# Binding a loop-rich surface on a Maricaulis ferredoxin

Much of this site consists of loops, where prolines, glycines and aliphatic side chains lie among histidines and charged residues. A helical binder has to cover that uneven nonpolar surface while accommodating the polar groups threaded through it. The target was the ferredoxin subunit of a nitrite reductase or ring-hydroxylating dioxygenase from Maricaulis, and the binder was an 85-residue minibinder.

Target sequence: MTGMPVSGLPKAGTVLGHLDDLPDPGARASTWNDGAVILVRRGQTVTAFLNTCPHAQRPLNLPGGKVMLHEGQFIVCPVHGASFAATDGVCVGGPAAGYGLTGVEVEVVGGEVRVV

Starting binder sequence: SIELVRQLRRLIRLLGKLIRKSSDSEERQQELRDLQAQLQRVIDLGEIFDPVTHKIYTFMYNNFVSEKDFSDVIKTIQKIGILLQ

Structure prediction before any mutation:
């Protein structure tokens, strides 16, 4: 393992949004961070990923920061329908087999979603 | 390939189903027919598929499409995406 830093991740402490602004279950591009991160809410749990489809190299969101969350479980890339598990970003269907979303570690404190 | 054309034609048929379910809105029906025409050009002329998919997903997100219809469209687009690799 190289231990090299991963560039492009938001810095620890960055506020990405508020839990109450997310549909439940649902997903949105982070409005407080210019959409750079996808936030997925499932109850009181938020998982987060960089807003880039690893297959298409394009944003995962539709206009208005909307993100498809099929069956409350799968983030769907709007380019070719590559589907990723909301829990860990692993591709579960479509042309991105062998790829995954890049996770962003977050915590929810007082409703505020922030990078760890 | 023969399979790519089959899946594109299936997608056109699935949009036809959505057209029939949109009988109360000529605007939505026309939007779906325009998407069918774009898919036909992908088949006939080799035009790029990607812009059509984004419009289809935007349509389905903005309109009340049944879970089954949504799933059928996603699965078909996924197969097309795999075939285009």
């Amino acid at each position: 393992m190289t231990g090299m830093p991963v560039s492009g991740l938001p810095k620890a402490g960055t506020v990405l949004g508020h839990l109450d602004d997310l549909p439940d279950p649902g997903a949105r591009a982070s409005t407080w961070n210019d959409g750079a991160v996808i936030l997925v809410r499932r109850g009181q749990t938020v998982t987060a990923f960089l807003n880039t489809c690893p297959h298409a190299q394009r944003p995962l969101n539709l206009p208005g920061g909307k993100v498809m969350l099929h069956e409350g479980q799968f983030i769907v890339c709007p380019v070719h329908g590559a589907s990723f598990a909301a829990t860990d970003g692993v591709c579960v269907g479509g042309p991105a087999a062998g790829y995954g979303l890049t996770g962003v570690e977050v915590e929810v404190v007082g409703g505020e979603v922030r990078v760890v | 390939s023969i399979e790519l054309v089959r899946q594109l034609r299936r997608l056109i048929r699935l949009l036809g189903k959505l057209i029939r379910k949109s009988s109360d809105s000529e605007e939505r029906q026309q939007e779906l027919r325009d998407l069918q025409a774009q898919l036909q050009r992908v088949i006939d002329l080799g035009e790029i598929f990607d812009p059509v998919t984004h419009k289809i997903y935007t349509f389905m997100y903005n309109n009340f499409v049944s879970e089954k219809d949504f799933s059928d469209v996603i699965k078909t687009i996924q197969k097309i995406g795999i075939l285009l690799q």

All structures and binding effects described here were predicted computationally, and none was measured. The binder met the target mainly through helices 3 and 4. Each design made one substitution in the running best and was compared with it.

## Helix 3 beside target Leu62 and Lys66

Y61S replaced binder Tyr61, which hydrogen-bonded to target Arg28 and lay against Leu62 and Lys66. The substitution was predicted to be neutral and was not kept. Serine only grazed those last two residues, suggesting that the ring and its hydrogen bond added little net benefit in this background.

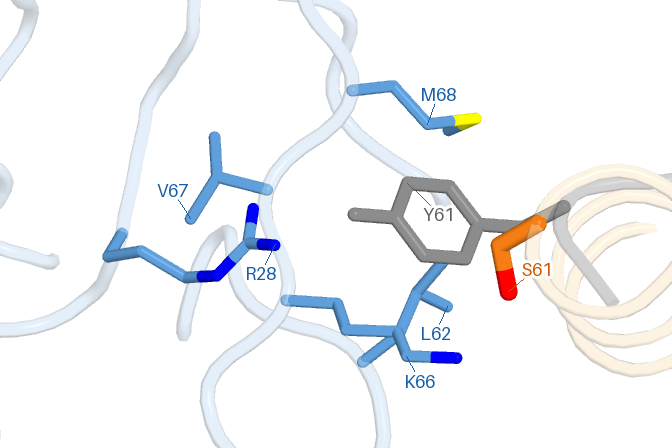
Y61S is shown with the old side chain in gray, the new one in orange, and target residues including Arg28, Leu62 and Lys66 in blue. Here and below, any dashes link polar atoms that lie close in one sampled model; the text goes by what most predictions agree on, which may be fewer bonds.

## Along helix 4

Q78I changed binder Gln78, which hydrogen-bonded to the target's Gly81 backbone and to Ser83 while resting on Gly81 and Gly94. The design ranked lower. It could not be placed reliably on the target, plausibly because the isoleucine side chain cannot supply those hydrogen bonds.

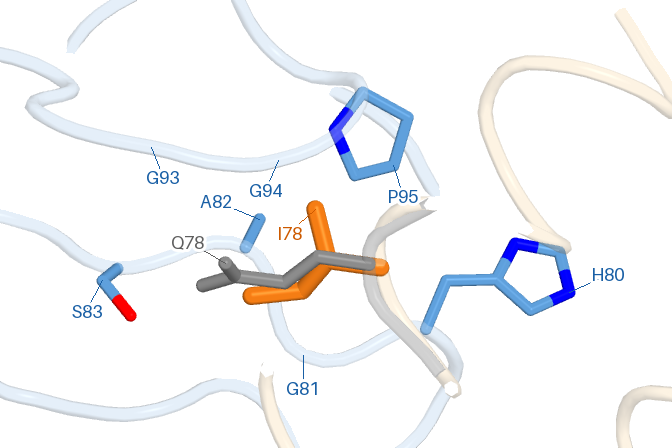
Q78I is laid onto the earlier design's pose, near target Gly81, Ser83 and Gly94.

S71H put an imidazole ring in place of binder Ser71, which only brushed target His70. The ranking was essentially unchanged, and serine stayed. Histidine made the same marginal contact, so this position probably lay too far toward the edge to contribute.

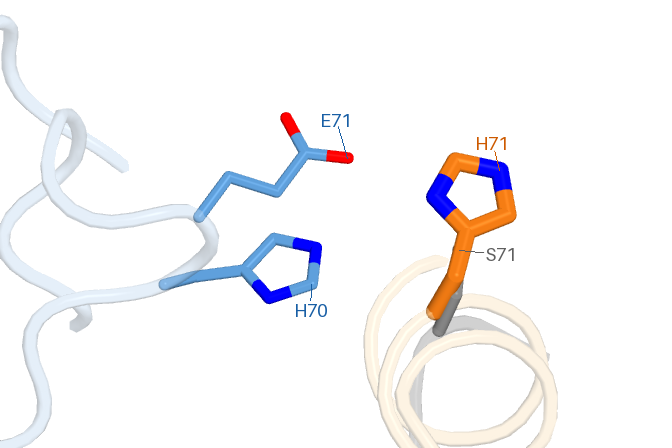
S71H is shown beside target His70 and Glu71.

I82T introduced a smaller, more polar residue where binder Ile82 sat against target Gly94 and Pro95. The result was a poorer predicted binder. Its position on the target was uncertain, but isoleucine may have provided a nonpolar fit that threonine could not match.

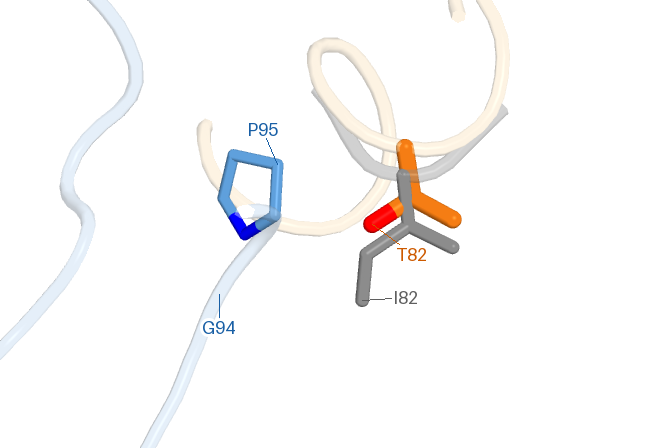
I82T is shown with target Gly94 and Pro95.

## Helix 3 at target Pro78

H54Y exchanged binder His54, in contact with target Leu62 and Pro78, for tyrosine. The modelled interface improved, and this design became the running best. Tyr54 lay against target Pro78 and Val79, where a six-membered aromatic ring probably suited the nonpolar surface better than the smaller, more polar imidazole.

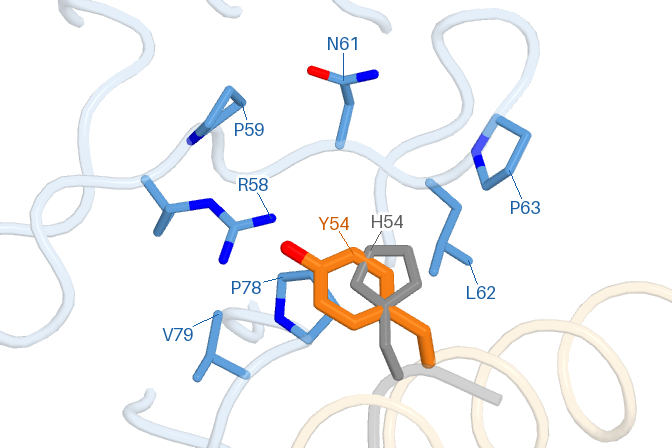
H54Y is shown among target Leu62, Pro78 and Val79.

## Helix 4 across the target's glycines

Q78L removed the amide through which binder Gln78 bonded to target Gly81 and Ser83. This design ranked far lower. No dependable bound arrangement emerged, and because leucine is close to glutamine in size, the loss of polar bonding was a likelier cause than bulk.

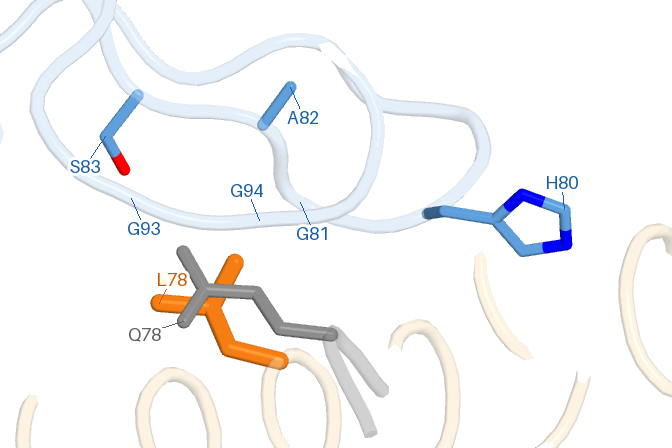
Q78L is shown near target Gly81, Ser83 and Gly94.

I82F placed an aromatic ring where binder Ile82 covered target Gly94 and Pro95. It was predicted to weaken binding. Phenylalanine kept no consistent contact with the target, which, together with the threonine result, suggested that shape mattered here as well as hydrophobicity.

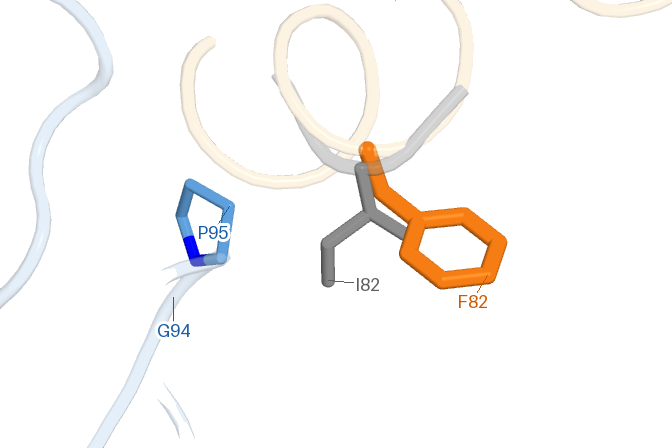
I82F is shown beside target Gly94 and Pro95.

## The contact face of helix 3

D50L replaced binder Asp50, which both touched and hydrogen-bonded to target His80. The modelled interface deteriorated. Leucine contacted target Val79 instead, while binder Ile74 on the neighboring helix lost its packing with target His70 and Val76. The carboxylate may therefore have helped to seat the binder as a whole.

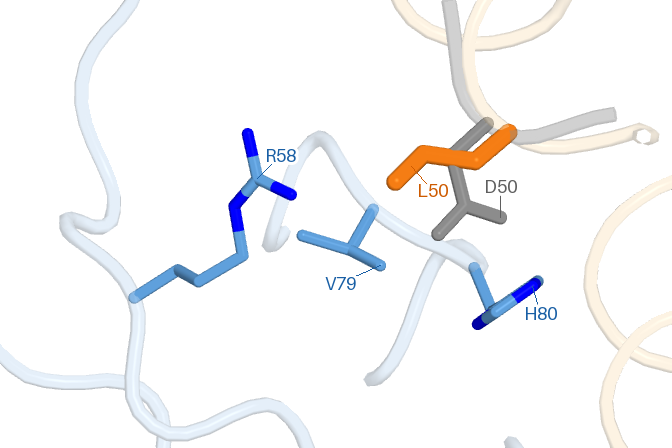
D50L is shown with target Arg58, Val79 and His80.

Y54F took the hydroxyl off binder Tyr54, which rested on target Pro78 and Val79. The design ranked about level with the running best, so tyrosine was retained. Phenylalanine met target Leu62, Pro63 and Pro78, implying that the ring mattered more than the hydroxyl or the particular contact with Val79.

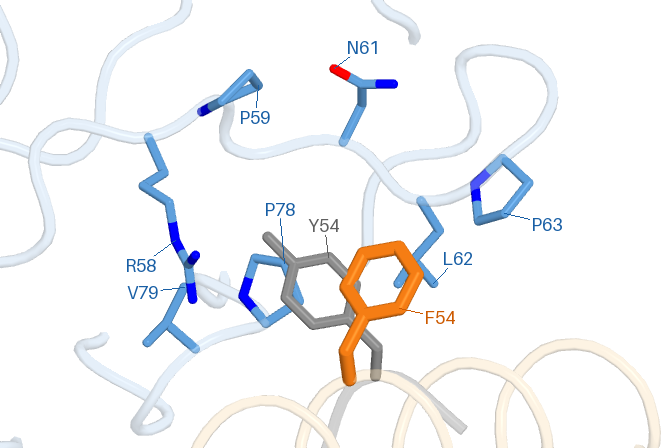
Y54F is shown among target Leu62, Pro63, Pro78 and Val79.

Y54T swapped the same binder ring, over target Pro78 and Val79, for a short, branched side chain. The substitution was predicted to be deleterious. Threonine scarcely reached target Leu62 and Pro78 and was probably too small to cover the patch.

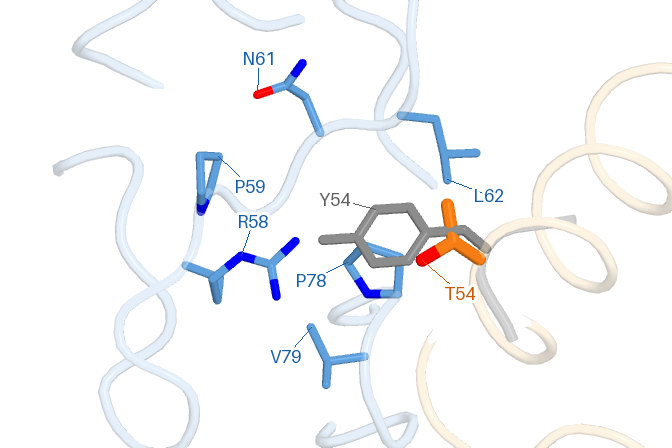
Y54T is shown near target Leu62, Pro78 and Val79.

Y54W enlarged the ring that binder Tyr54 presented to target Pro78 and Val79. The design ranked lower. Tryptophan contacted target Leu62, Pro63 and Pro78, just as phenylalanine had, so the contacts did not explain the difference. The bulkier indole may have fitted less comfortably.

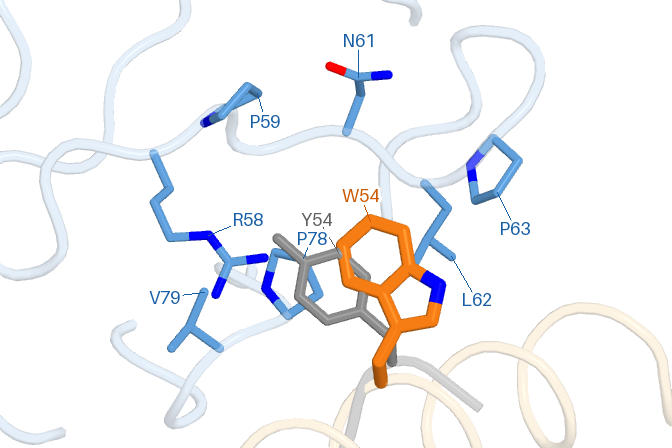
Y54W is shown with target Leu62, Pro63, Pro78 and Val79.

Y61R brought a positive charge to binder position 61, where tyrosine now lay against target Leu62, Lys66 and Met68. It was predicted to weaken binding greatly. The complex could not be modelled with confidence. Since serine had been tolerated earlier, repulsion from target Arg28 and Lys66 was a more plausible cause than loss of the ring.

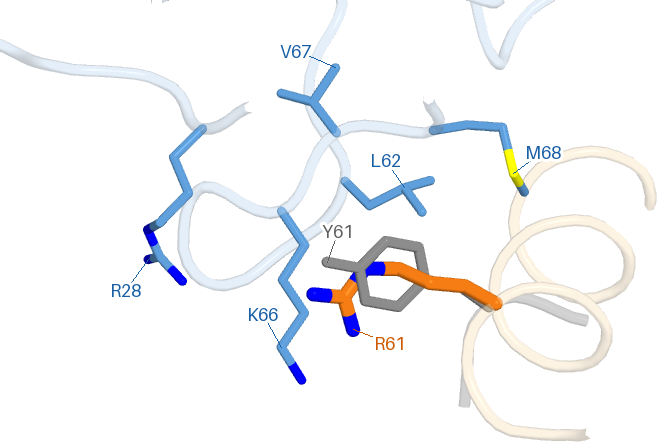
Y61R is shown among target Arg28, Leu62, Lys66 and Met68.

Y61F removed only the hydroxyl from binder Tyr61, beside target Leu62, Lys66 and Met68. The predicted effect was neutral, and the running best stood. Phenylalanine still touched target Leu62 and Lys66, consistent with a position that accepted quite different uncharged side chains.

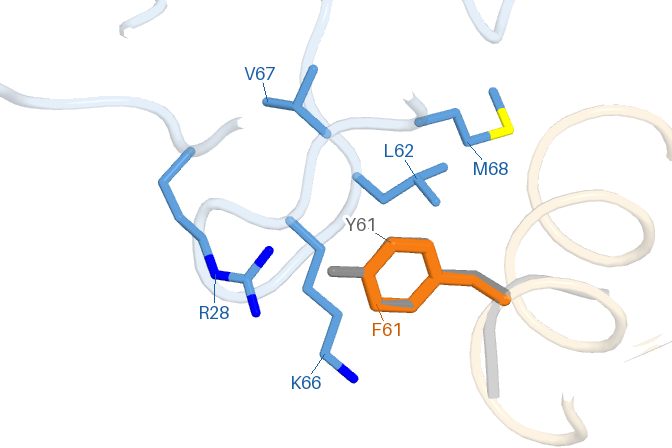
Y61F is shown near target Leu62, Lys66 and Met68.

## Helix 4 and the binder's C-terminus

Q78S shortened binder Gln78, the hydrogen-bond partner of target Gly81 and Ser83, while keeping it polar. This gave a poorer predicted binder. Serine made only glancing contact with target His80, Gly81, Gly94 and Pro95, so polarity apparently had to come with enough reach.

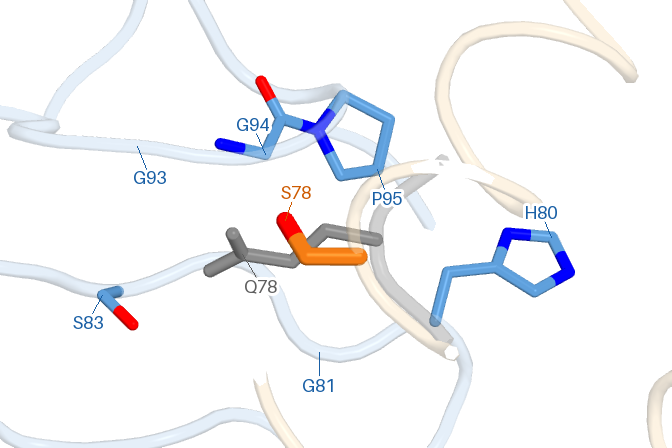
Q78S is shown with target His80, Gly81, Ser83, Gly94 and Pro95.

L84F enlarged binder Leu84, which lay just within reach of target His80. The design ranked lower. Phenylalanine found no lasting partner on the target, and the loss of so faint a contact did not readily account for the result.

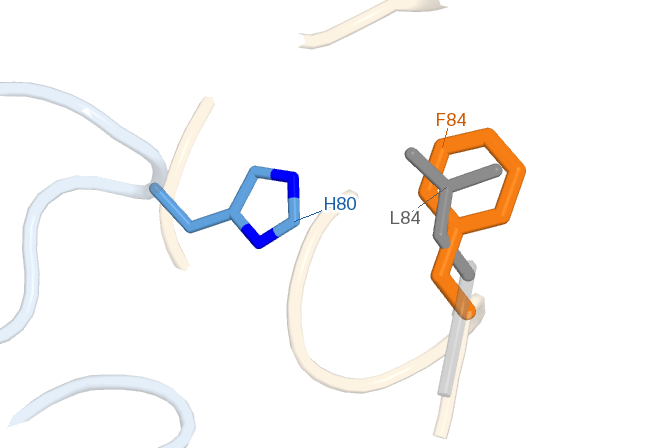
L84F is shown beside target His80.

I74L moved the side-chain branch of binder Ile74, which sat against target His70 and Val76. The substitution was predicted to be beneficial and was carried forward, making H54Y+I74L the running best. Leucine kept those contacts and added target Gly81, while binder Glu67 no longer lay close to the like-charged target Glu71. Better packing, reduced repulsion or both may have contributed.

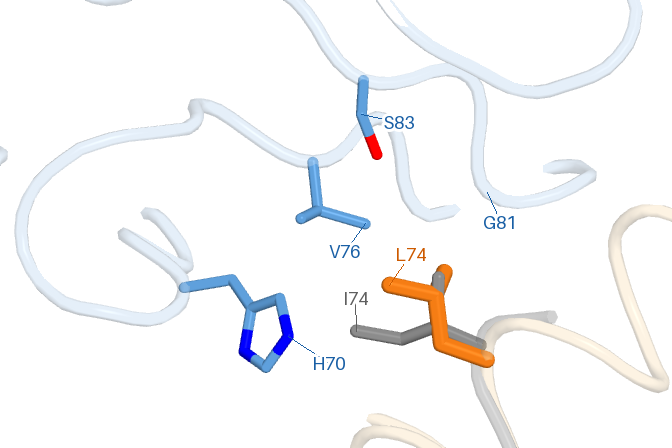
I74L is shown among target His70, Val76 and Gly81.

Q78Y put a phenol ring where binder Gln78 fitted against target Gly81 and Gly94 and bonded to Gly81 and Ser83. The modelled interface deteriorated sharply. No trustworthy placement was obtained. Although tyrosine can form hydrogen bonds, its rigid bulk probably could not reproduce the amide's geometry so near the target backbone.

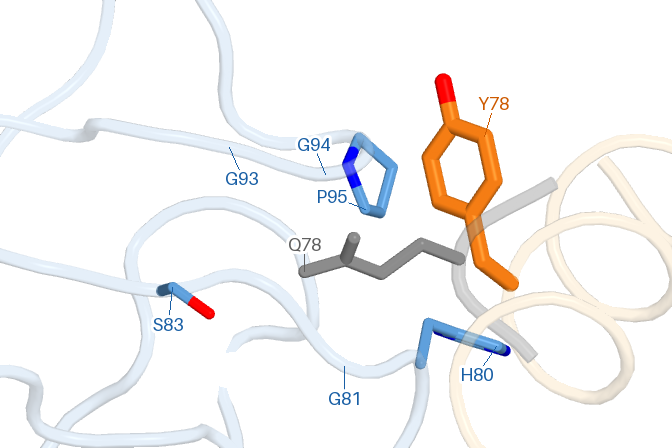
Q78Y is shown near target Gly81, Ser83 and Gly94.

Q85V altered the binder's terminal Gln85, which leaned on target Pro95 and hydrogen-bonded to its backbone. It was predicted to weaken binding. Valine only skimmed target His55, presumably lacking both the length and the polar group needed to engage Pro95.

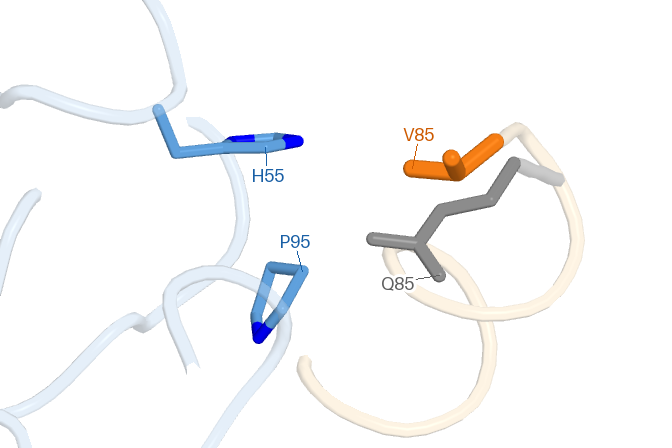
Q85V is shown with target His55 and Pro95.

## Helix 3 between target Met68 and Pro78

Y57F removed the hydroxyl from binder Tyr57, which contacted target Met68 and Pro78 in the running best. The design ranked far higher, and the substitution was kept. Phe57 nestled against target Met68, Val76, Pro78 and Gly81. Tyrosine had reached the same residues in the starting design, so the contacts alone were an incomplete explanation. Phenylalanine probably also avoided the cost of burying a hydroxyl in a largely nonpolar patch.

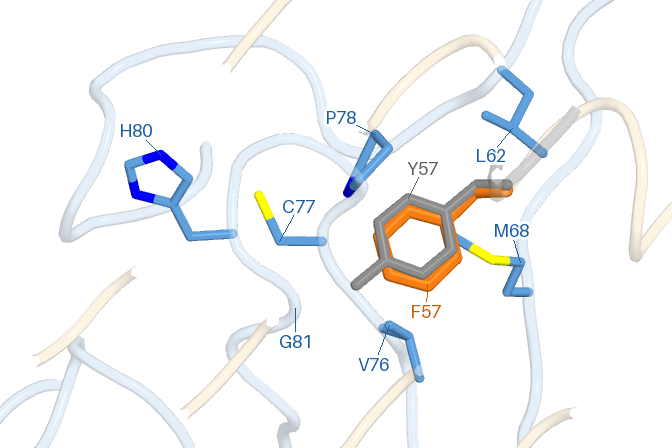
Y57F is shown among target Met68, Val76, Pro78 and Gly81.

## The whole interface

The best design overall was H54Y+Y57F+I74L. It ranked far higher than the start, and its interface was predicted with confidence.

Final binder sequence: SIELVRQLRRLIRLLGKLIRKSSDSEERQQELRDLQAQLQRVIDLGEIFDPVTYKIFTFMYNNFVSEKDFSDVLKTIQKIGILLQ

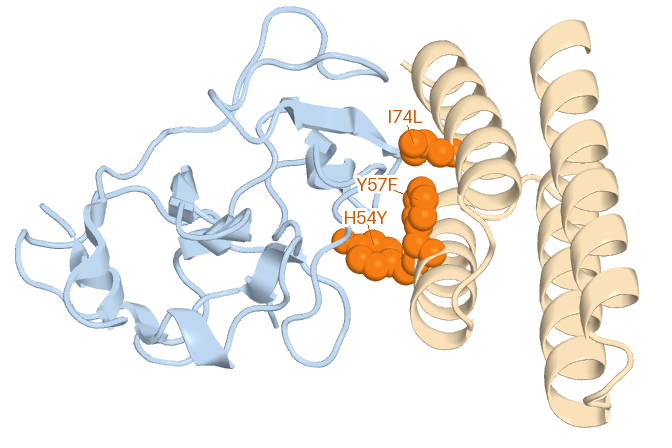
The final complex is shown with the target in pale blue, the binder in pale orange, and the side chains of H54Y+Y57F+I74L as orange spheres.

The predictions favored closely fitted hydrophobic packing around target Met68, Val76 and Pro78. On the binder, this meant phenylalanine at position 57, leucine at 74, and tyrosine or phenylalanine at 54. They also favored keeping specific polar contacts: binder Asp50 with target His80, binder Gln85 with the target Pro95 backbone, and especially binder Gln78 with target Gly81 and Ser83, where every replacement tried ranked lower. Isoleucine was the preferred residue at binder position 82, over target Gly94 and Pro95.

Binder Phe49, Thr53, Asn62, Glu67, Phe70 and Ile77 also contacted the target in the final model but were never varied. Binder position 71 tolerated histidine, and position 61 tolerated serine or phenylalanine. The predictions argued against arginine at 61, against threonine or tryptophan at 54, against threonine at 82 or phenylalanine at 82 or 84, and against trading the hydrogen-bonding side chains at 50, 78 and 85 for aliphatic ones.